Designing a minibinder against YsnE

The target is the putative N-acetyltransferase YsnE from Rhodobacterales.

Target sequence: MIQDCFTIDAITGPDTAVDLVLSRHFADMRAGSPEESCHVMTSQGLRNSGALLYALRDHSGEVCAVGALKPFKDGVELKSMHTVREKRGLGYGGAVLHSLLETAKFQGAKAAWLETGTQPGFAAARAMYFSAGFEECQPFGSYTADPLSTYMVLNLS

Starting binder: MAKKVKLTKEEKKFIKKAYRAVKKAAKEKGLDLKKLKKELRESFRVYFPGLPGLILKFPNGQLVNISPKATEEQIVETLANALKRAQ

Backbone model:
């Protein structure tokens, strides 16, 4: 339950604190290749790939959660969703999720897609997405079936 | 798109309290009160499921949540940080 003030802002330039949070997220995921890993390890790498990162910060300015939007088809893909371990269970992940969905709706997106893990460590994330109305779907874009991945979609229309 | 929603009497009072806190600290914190007043005046309320705070979408693109349980210091720090990032 969020008790603190927070802000959510788009990351459009260099940000060491945000990049550290991204590196923790990446360490928690199973990366496919070294090249893919390099492309999404920093906020700049995400922007170069066509994604825009957003960060949630508490009143002190500390980054608590992040998430990114990338254009895909007639909507968006949600990427790099991560809540700092010490800040979990406080509702920050949900706040980022809903902020991204509102941004996508404002931009005219018809749907939001995501990939997340199947391991027990991602159960809270999966529950959050189901609660927001996401449903499982087939792999999309360049993704292929992977026993460690589940794919989800939400209609925004 | 987040709906434009009229602010309740309680929400307007809470925003005035937040502004007074920032005004009091403005000289010490180096805050641009003119810019803050503009951002607050032109902001609108958004609602996220399960998030009871006062969440405002600023014209600079940021979302700012002011918790009803926040101290004046927390409100001031939050708004000051938001203004610095709103280059």
């Amino acid at each position: 339950m969020i008790q603190d003030c927070f802000t959510i802002d788009a990351i459009t330039g260099p940000d060491t604190a945000v990049d550290l949070v991204l590196s923790r997220h990446f360490a928690d995921m199973r990366a496919g290749s070294p090249e893919e890993s390099c492309h999404v390890m920093t906020s700049q790498g995400l922007r170069n790939s066509g994604a825009l990162l957003y960060a949630l910060r508490d009143h002190s300015g500390e980054v608590c959660a992040v998430g990114a939007l990338k254009p895909f088809k007639d909507g968006v893909e949600l990427k790099s969703m991560h809540t700092v371990r010490e800040k979990r269970g406080l509702g920050y992940g949900g706040a980022v999720l809903h902020s991204l969905l509102e941004t996508a709706k404002f931009q005219g997106a018809k749907a939001a897609w995501l990939e997340t893990g199947t391991q027990p460590g991602f159960a809270a994330a999966r529950a959050m997405y189901f609660s927001a109305g996401f449903e499982e779907c087939q792999p999309f874009g360049s993704y292929t079936a992977d026993p460690l991945s589940t794919y989800m979609v939400l209609n925004l229309s | 798109m987040a709906k434009k929603v009229k602010l309740t009497k309680e929400e307007k009072k809470f925003i005035k309290k937040a502004y007074r806190a920032v005004k009091k600290a403005a000289k010490e914190k180096g805050l641009d009160l003119k810019k803050l007043k503009k951002e607050l005046r032109e902001s609108f309320r958004v609602y996220f499921p399960g998030l009871p705070g006062l969440i405002l979408k600023f014209p600079n693109g940021q979302l700012v949540n002011i918790s009803p349980k926040a101290t004046e210091e927390q409100i001031v720090e939050t708004l000051a940080n938001a203004l610095k990032r709103a280059q």

All structures and outcomes here are predictions, with no binding measurements behind them.

Trial 1. What happens when the binder takes P to K at position 49, Q to H at 62, N to F at 65 and T to L at 78? Result: It ranks far worse, and the start remains the running best. The original residues touch target H98, D9, F6 and C5, respectively. The variant cannot be placed reliably on the target, so its contacts offer no explanation.

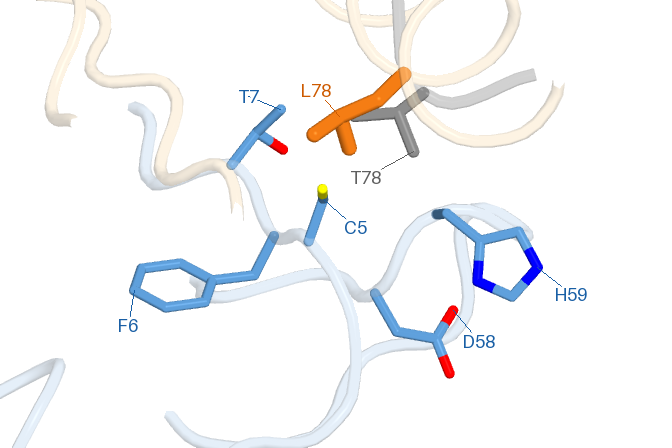
T to L at position 78 near target C5, F6 and H59, with the old side chain gray, the new one orange and target residues blue. Only one of the repeated predictions is pictured each time, with dashes for its possible hydrogen bonds; some don't hold up in repeat predictions, and the text doesn't count them.

Trial 2. How does the binder fare with G to P at position 50, L to Y at 51, Q to G at 62 and R to K at 85? Result: Predicted binding is greatly reduced. Loop position 51 loses target I2 and A95, while its neighbors lose contacts with target H98, S99 and E102. Lysine also gives up arginine's hydrogen bond to target T7 and salt bridge to D9. The losses are too widespread to assign to one mutation.

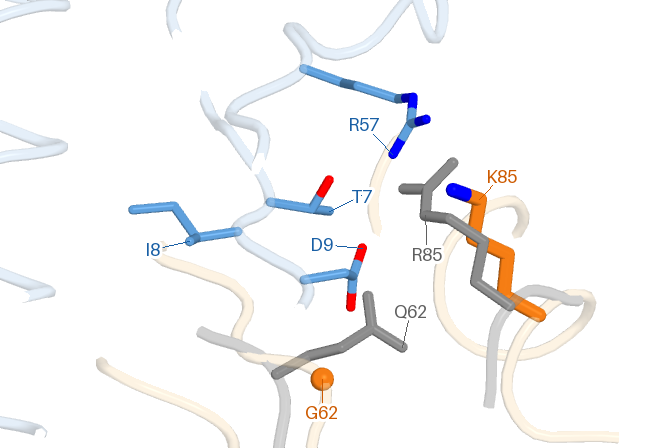
R to K at position 85 and Q to G at 62, near target T7, D9 and R57.

Trial 3. What follows from L to F at position 63 and S to A at 67? Result: The design ranks better and becomes the running best. On the binder's second strand, F63 keeps the backbone hydrogen bond to target I8 and the packing against I8 and S99, and now reaches E102. Binder A67 loses a hydrogen bond to target Q3 but touches C5 as well as D4. The larger ring may fill the space between target strand and helix better, though neither mutation is tested alone.

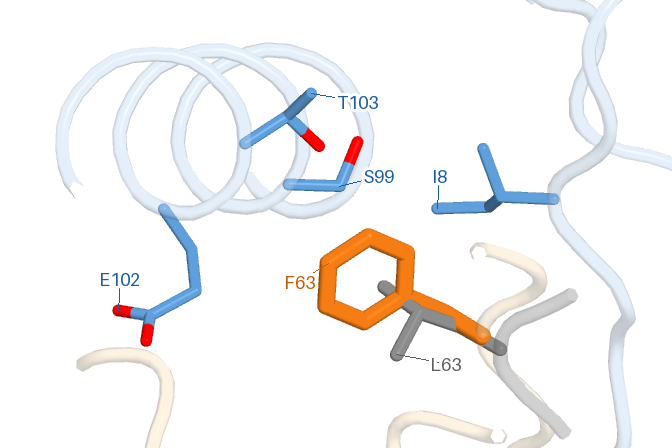
L to F at position 63, near target I8, S99 and E102.

Trial 4. What do N to I at position 65 and I to W at 66 do? Result: The pair comes out far behind in the prediction and is dropped. Isoleucine keeps the backbone pairing with target F6 but cannot make asparagine's side-chain hydrogen bond to the target D4 backbone. Packing actually grows, at target I8 and C5, so the contacts do not readily explain so large a fall.

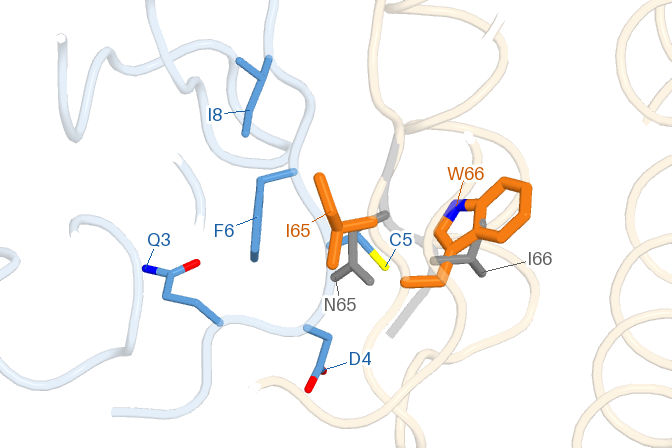
N to I at position 65 and I to W at 66, near target D4, C5 and F6.

Trial 5. What about F to H at position 48, L to I at 56, N to E at 65 and A to S at 67? Result: This ranks far lower than the running best. No dependable complex emerges. Binder F48 normally lies against target A95, H98 and S99, and a polar histidine may suit that patch poorly, but the cause remains uncertain.

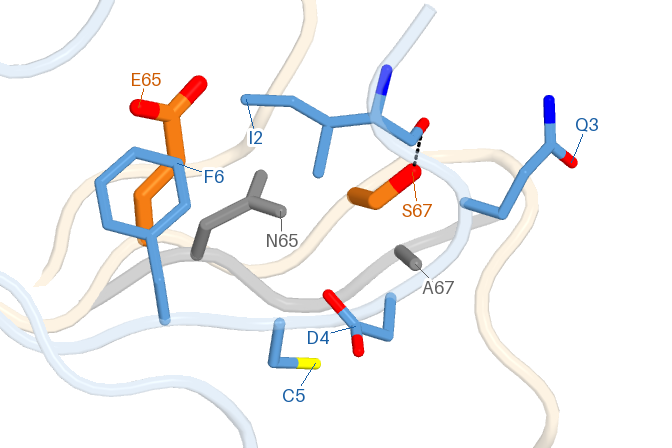
N to E at position 65 and A to S at 67, near target Q3, D4 and F6.

Trial 6. What is the effect of A to L at position 2 and R to A at 85? Result: Predicted binding is essentially unchanged, and the running best stays. Position 2 touches target F106 either way. Alanine at 85 still meets target D9 but leaves R57, so lost packing may be offset by separating two positive charges.

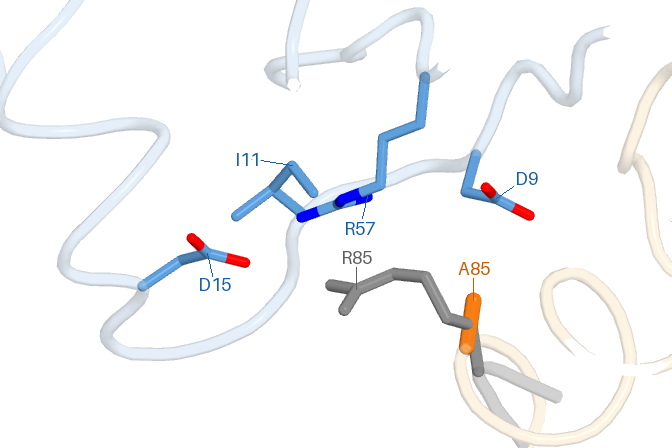
R to A at position 85, near target D9 and R57.

Trial 7. How do F to I at position 48 and F to W at 63 compare? Result: The design ranks about level and is not adopted. Tryptophan preserves the contacts with target I8, S99 and E102, suggesting room for a larger aromatic ring. Isoleucine holds target A95 and H98 but loses S99, while binder A2 gains a backbone hydrogen bond to target H98.

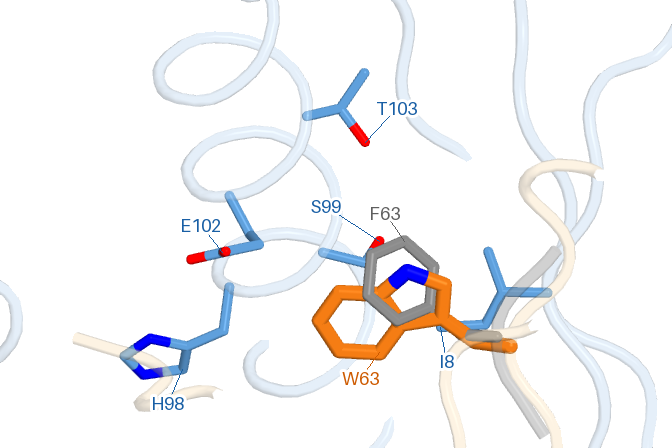
F to W at position 63, near target I8, S99 and E102.

Trial 8. What happens with P to K at position 49, F to L at 63, N to Y at 65 and A to S at 67? Result: Predicted binding is reduced, so the set is dropped. Lysine loses proline's contact with target H98, and leucine retains only the backbone bond to target I8. Tyrosine lies against target I2 and F6, and serine regains the bond to Q3. Thinner packing along the target helix, including A95, plausibly outweighs these contacts.

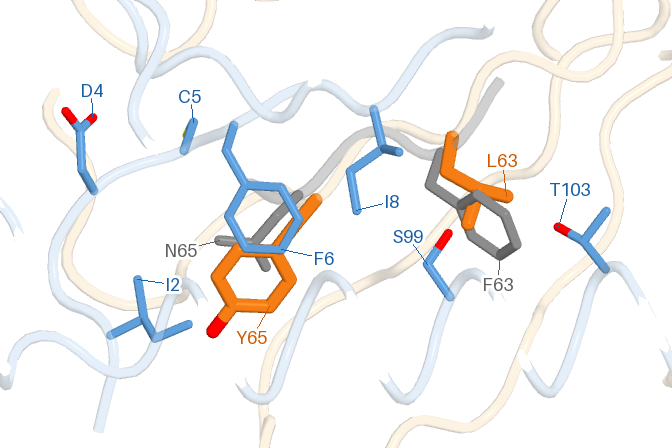
F to L at position 63 and N to Y at 65, near target I2, F6, I8 and S99.

Trial 9. Where do L to Y at position 51 and N to D at 81 leave the design? Result: It ranks lower than the running best. Leucine touches target Q3 and A95, whereas tyrosine finds no lasting partner. Aspartate loses asparagine's hydrogen bond to the target H59 backbone, perhaps because its side chain cannot donate one. Either loss could matter.

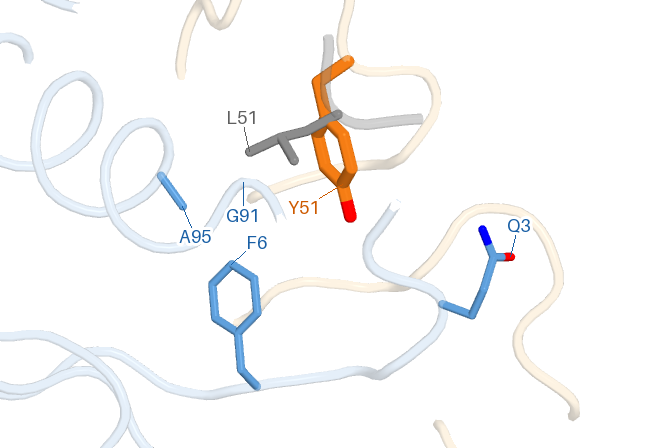
L to Y at position 51, near target Q3, F6 and A95.

Trial 10. What comes of I to L at position 15, L to Y at 33, N to Y at 65 and E to D at 77? Result: Predicted binding is improved, and all four enter the running best. Binder Y65 gives up the hydrogen bond to target D4 but stays paired with and packed against F6, a reasonable partner for an aromatic ring. Binder D77 sits more closely against target H59. Binder L51 shifts from target A95 to F6, and binder K57 reaches target F106. Positions 15 and 33 lie off the interface, and no single mutation can be credited.

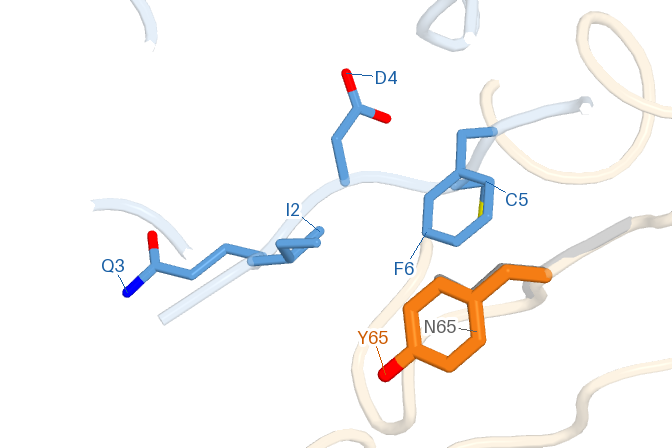
N to Y at position 65, near target I2, D4 and F6.

Trial 11. What do P to K at position 49 and Q to H at 62 do on their own? Result: The design ranks far worse and is discarded. Lysine again loses target H98, while histidine touches target D9 without glutamine's hydrogen bond. Binder L51 also leaves target F6. Proline's rigidity may help shape this loop, although the change at 62 could be equally responsible.

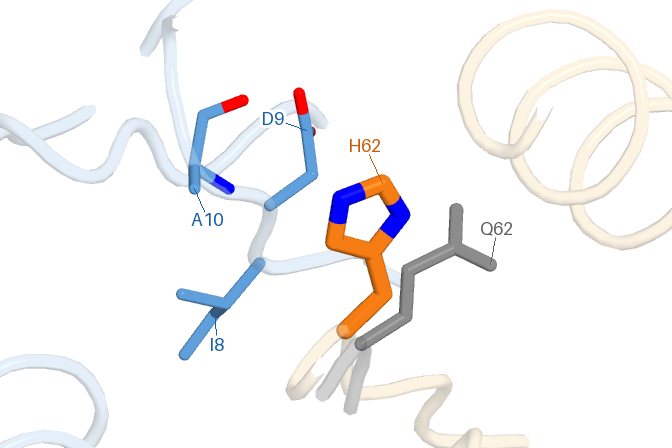
Q to H at position 62, near target I8, D9 and A10.

Trial 12. How does the binder respond to F to W at position 48 and Y to D at 65? Result: It comes out behind the running best in the prediction. Tryptophan extends to target F6 and I8, and aspartate hydrogen-bonds to target Q3. However, binder L51 moves from target I2 and F6 to G91 and A95, and binder K57 loses target F106. The new contacts may not repay this rearrangement, or the cost of a charge beside nonpolar target F6.

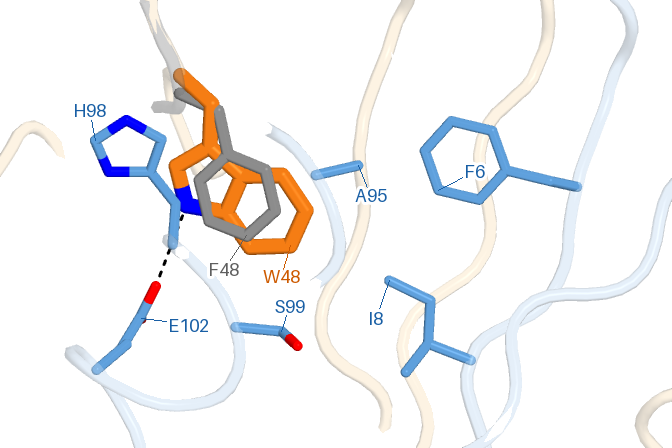
F to W at position 48, near target F6, I8, A95 and H98.

Trial 13. What about L to Y at position 51 with Q to L at 62? Result: Predicted binding is reduced, and neither is kept. This time tyrosine rests against target I2, F6 and A95 and hydrogen-bonds to the backbone of G91 and A95. Leucine cannot hydrogen-bond to target D9, however, and binder F63 loses its packing against target I8. Losses along the strand may outweigh gains in the loop.

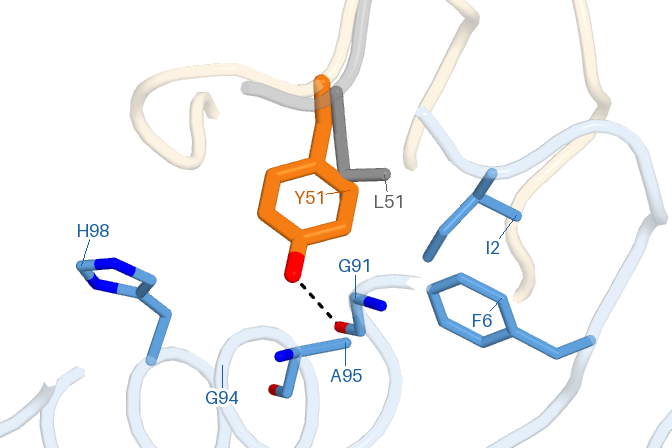
L to Y at position 51, near target I2, F6, G91 and A95.

Trial 14. What follows from F to M at position 48 and D to Y at 77? Result: The variant ranks worse, leaving the running best in place. Methionine keeps target H98 and S99 but loses A95, while position 77 still touches target H59. A flexible chain may cover the helix less well than a ring, though the tyrosine could also contribute.

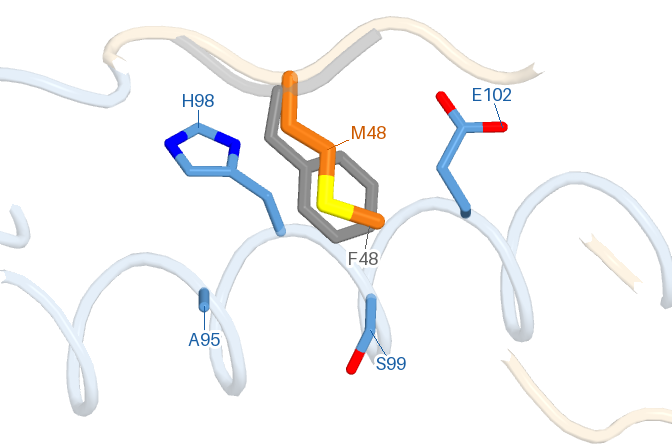
F to M at position 48, near target A95, H98 and S99.

Trial 15. What is the effect of F to S at position 63 and Q to N at 74? Result: Predicted binding is sharply reduced, and both are dropped. Serine keeps the backbone bond to target I8 but loses the packing against I8, S99 and E102. New hydrogen bonds, from binder N74 to target H59 and binder K57 to target T103, apparently cannot replace the ring.

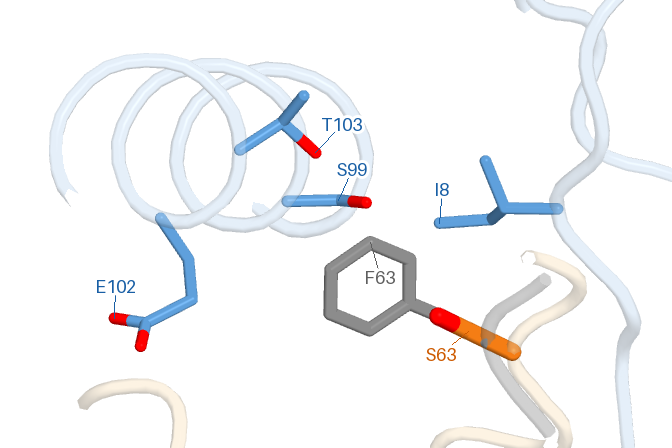
F to S at position 63, near target I8, S99 and E102.

Trial 16. How do K to A at position 17 and L to F at 83 fare? Result: The design ranks higher and becomes the running best. Neither helical position makes lasting contact with the target, before or after. Elsewhere, binder I55 gains target F6 and binder A67 gains target C5, while binder R85 loses packing against target D9. An adjustment within the binder's fold is plausible, but the contacts do not establish it.

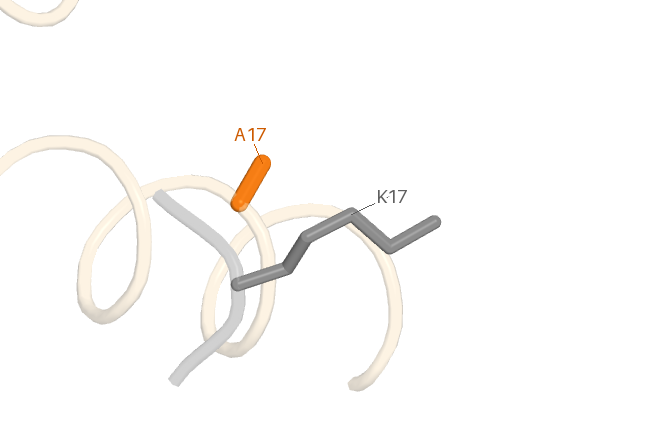
K to A at position 17, with the old binder laid onto the new pose and no target residue close enough to draw.

Trial 17. What happens with Y to L at position 65 and A to L at 82? Result: The design ranks lower and is set aside. Binder L65 keeps tyrosine's partners, target I2 and F6, and binder L82 adds packing against target T7 and D9. However, binder Q62 loses its hydrogen bond to target D9, and binder I55 and M1 lose target F6 and F106, respectively. These indirect losses may explain the decline.

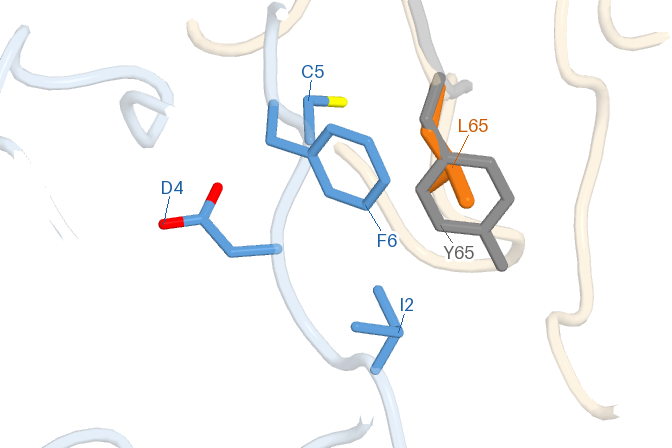
Y to L at position 65, near target I2, C5 and F6.

The overall best is the design from trial 16, which carries the mutations of trials 3, 10 and 16. It ranks far better than the start, and its interface is predicted with confidence.

Final binder: MAKKVKLTKEEKKFLKAAYRAVKKAAKEKGLDYKKLKKELRESFRVYFPGLPGLILKFPNGQFVYIAPKATEEQIVDTLANAFKRAQ

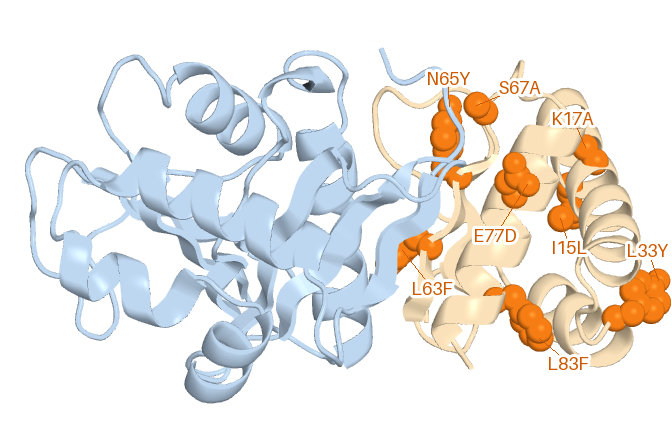
The final complex, with the target pale blue, the binder pale orange and side chains that differ from the start as orange spheres.

The predictions favor a binder whose second strand pairs with the target backbone, position 63 with target I8 and position 65 with target F6. That pairing survives in many poorer designs, so side chains appear to decide much of the ranking. Position 63 favors a large aromatic, F or possibly W, reaching target I8, S99 and E102. Tyrosine at 65 belongs to the best design, although it also appears in a losing combination.

Around this strand, the favored binder keeps a nonpolar loop, with F48 and P49 against the target helix near H98 and L51 against target I2 and F6. Amides at 62 and 81 supply hydrogen bonds to target D9 and the H59 backbone, and a small alanine at 67 lies against target D4 and C5. Binder R85 seems dispensable despite its salt bridge to target D9, while positions away from the interface can still help.

The predictions disfavor designs with a smaller residue at 63, lysine at 49, tyrosine at 51, an acid at 65 or a replacement for glutamine at 62, though each is tested only alongside other mutations. They also caution against added bulk that gains new contacts while displacing existing ones.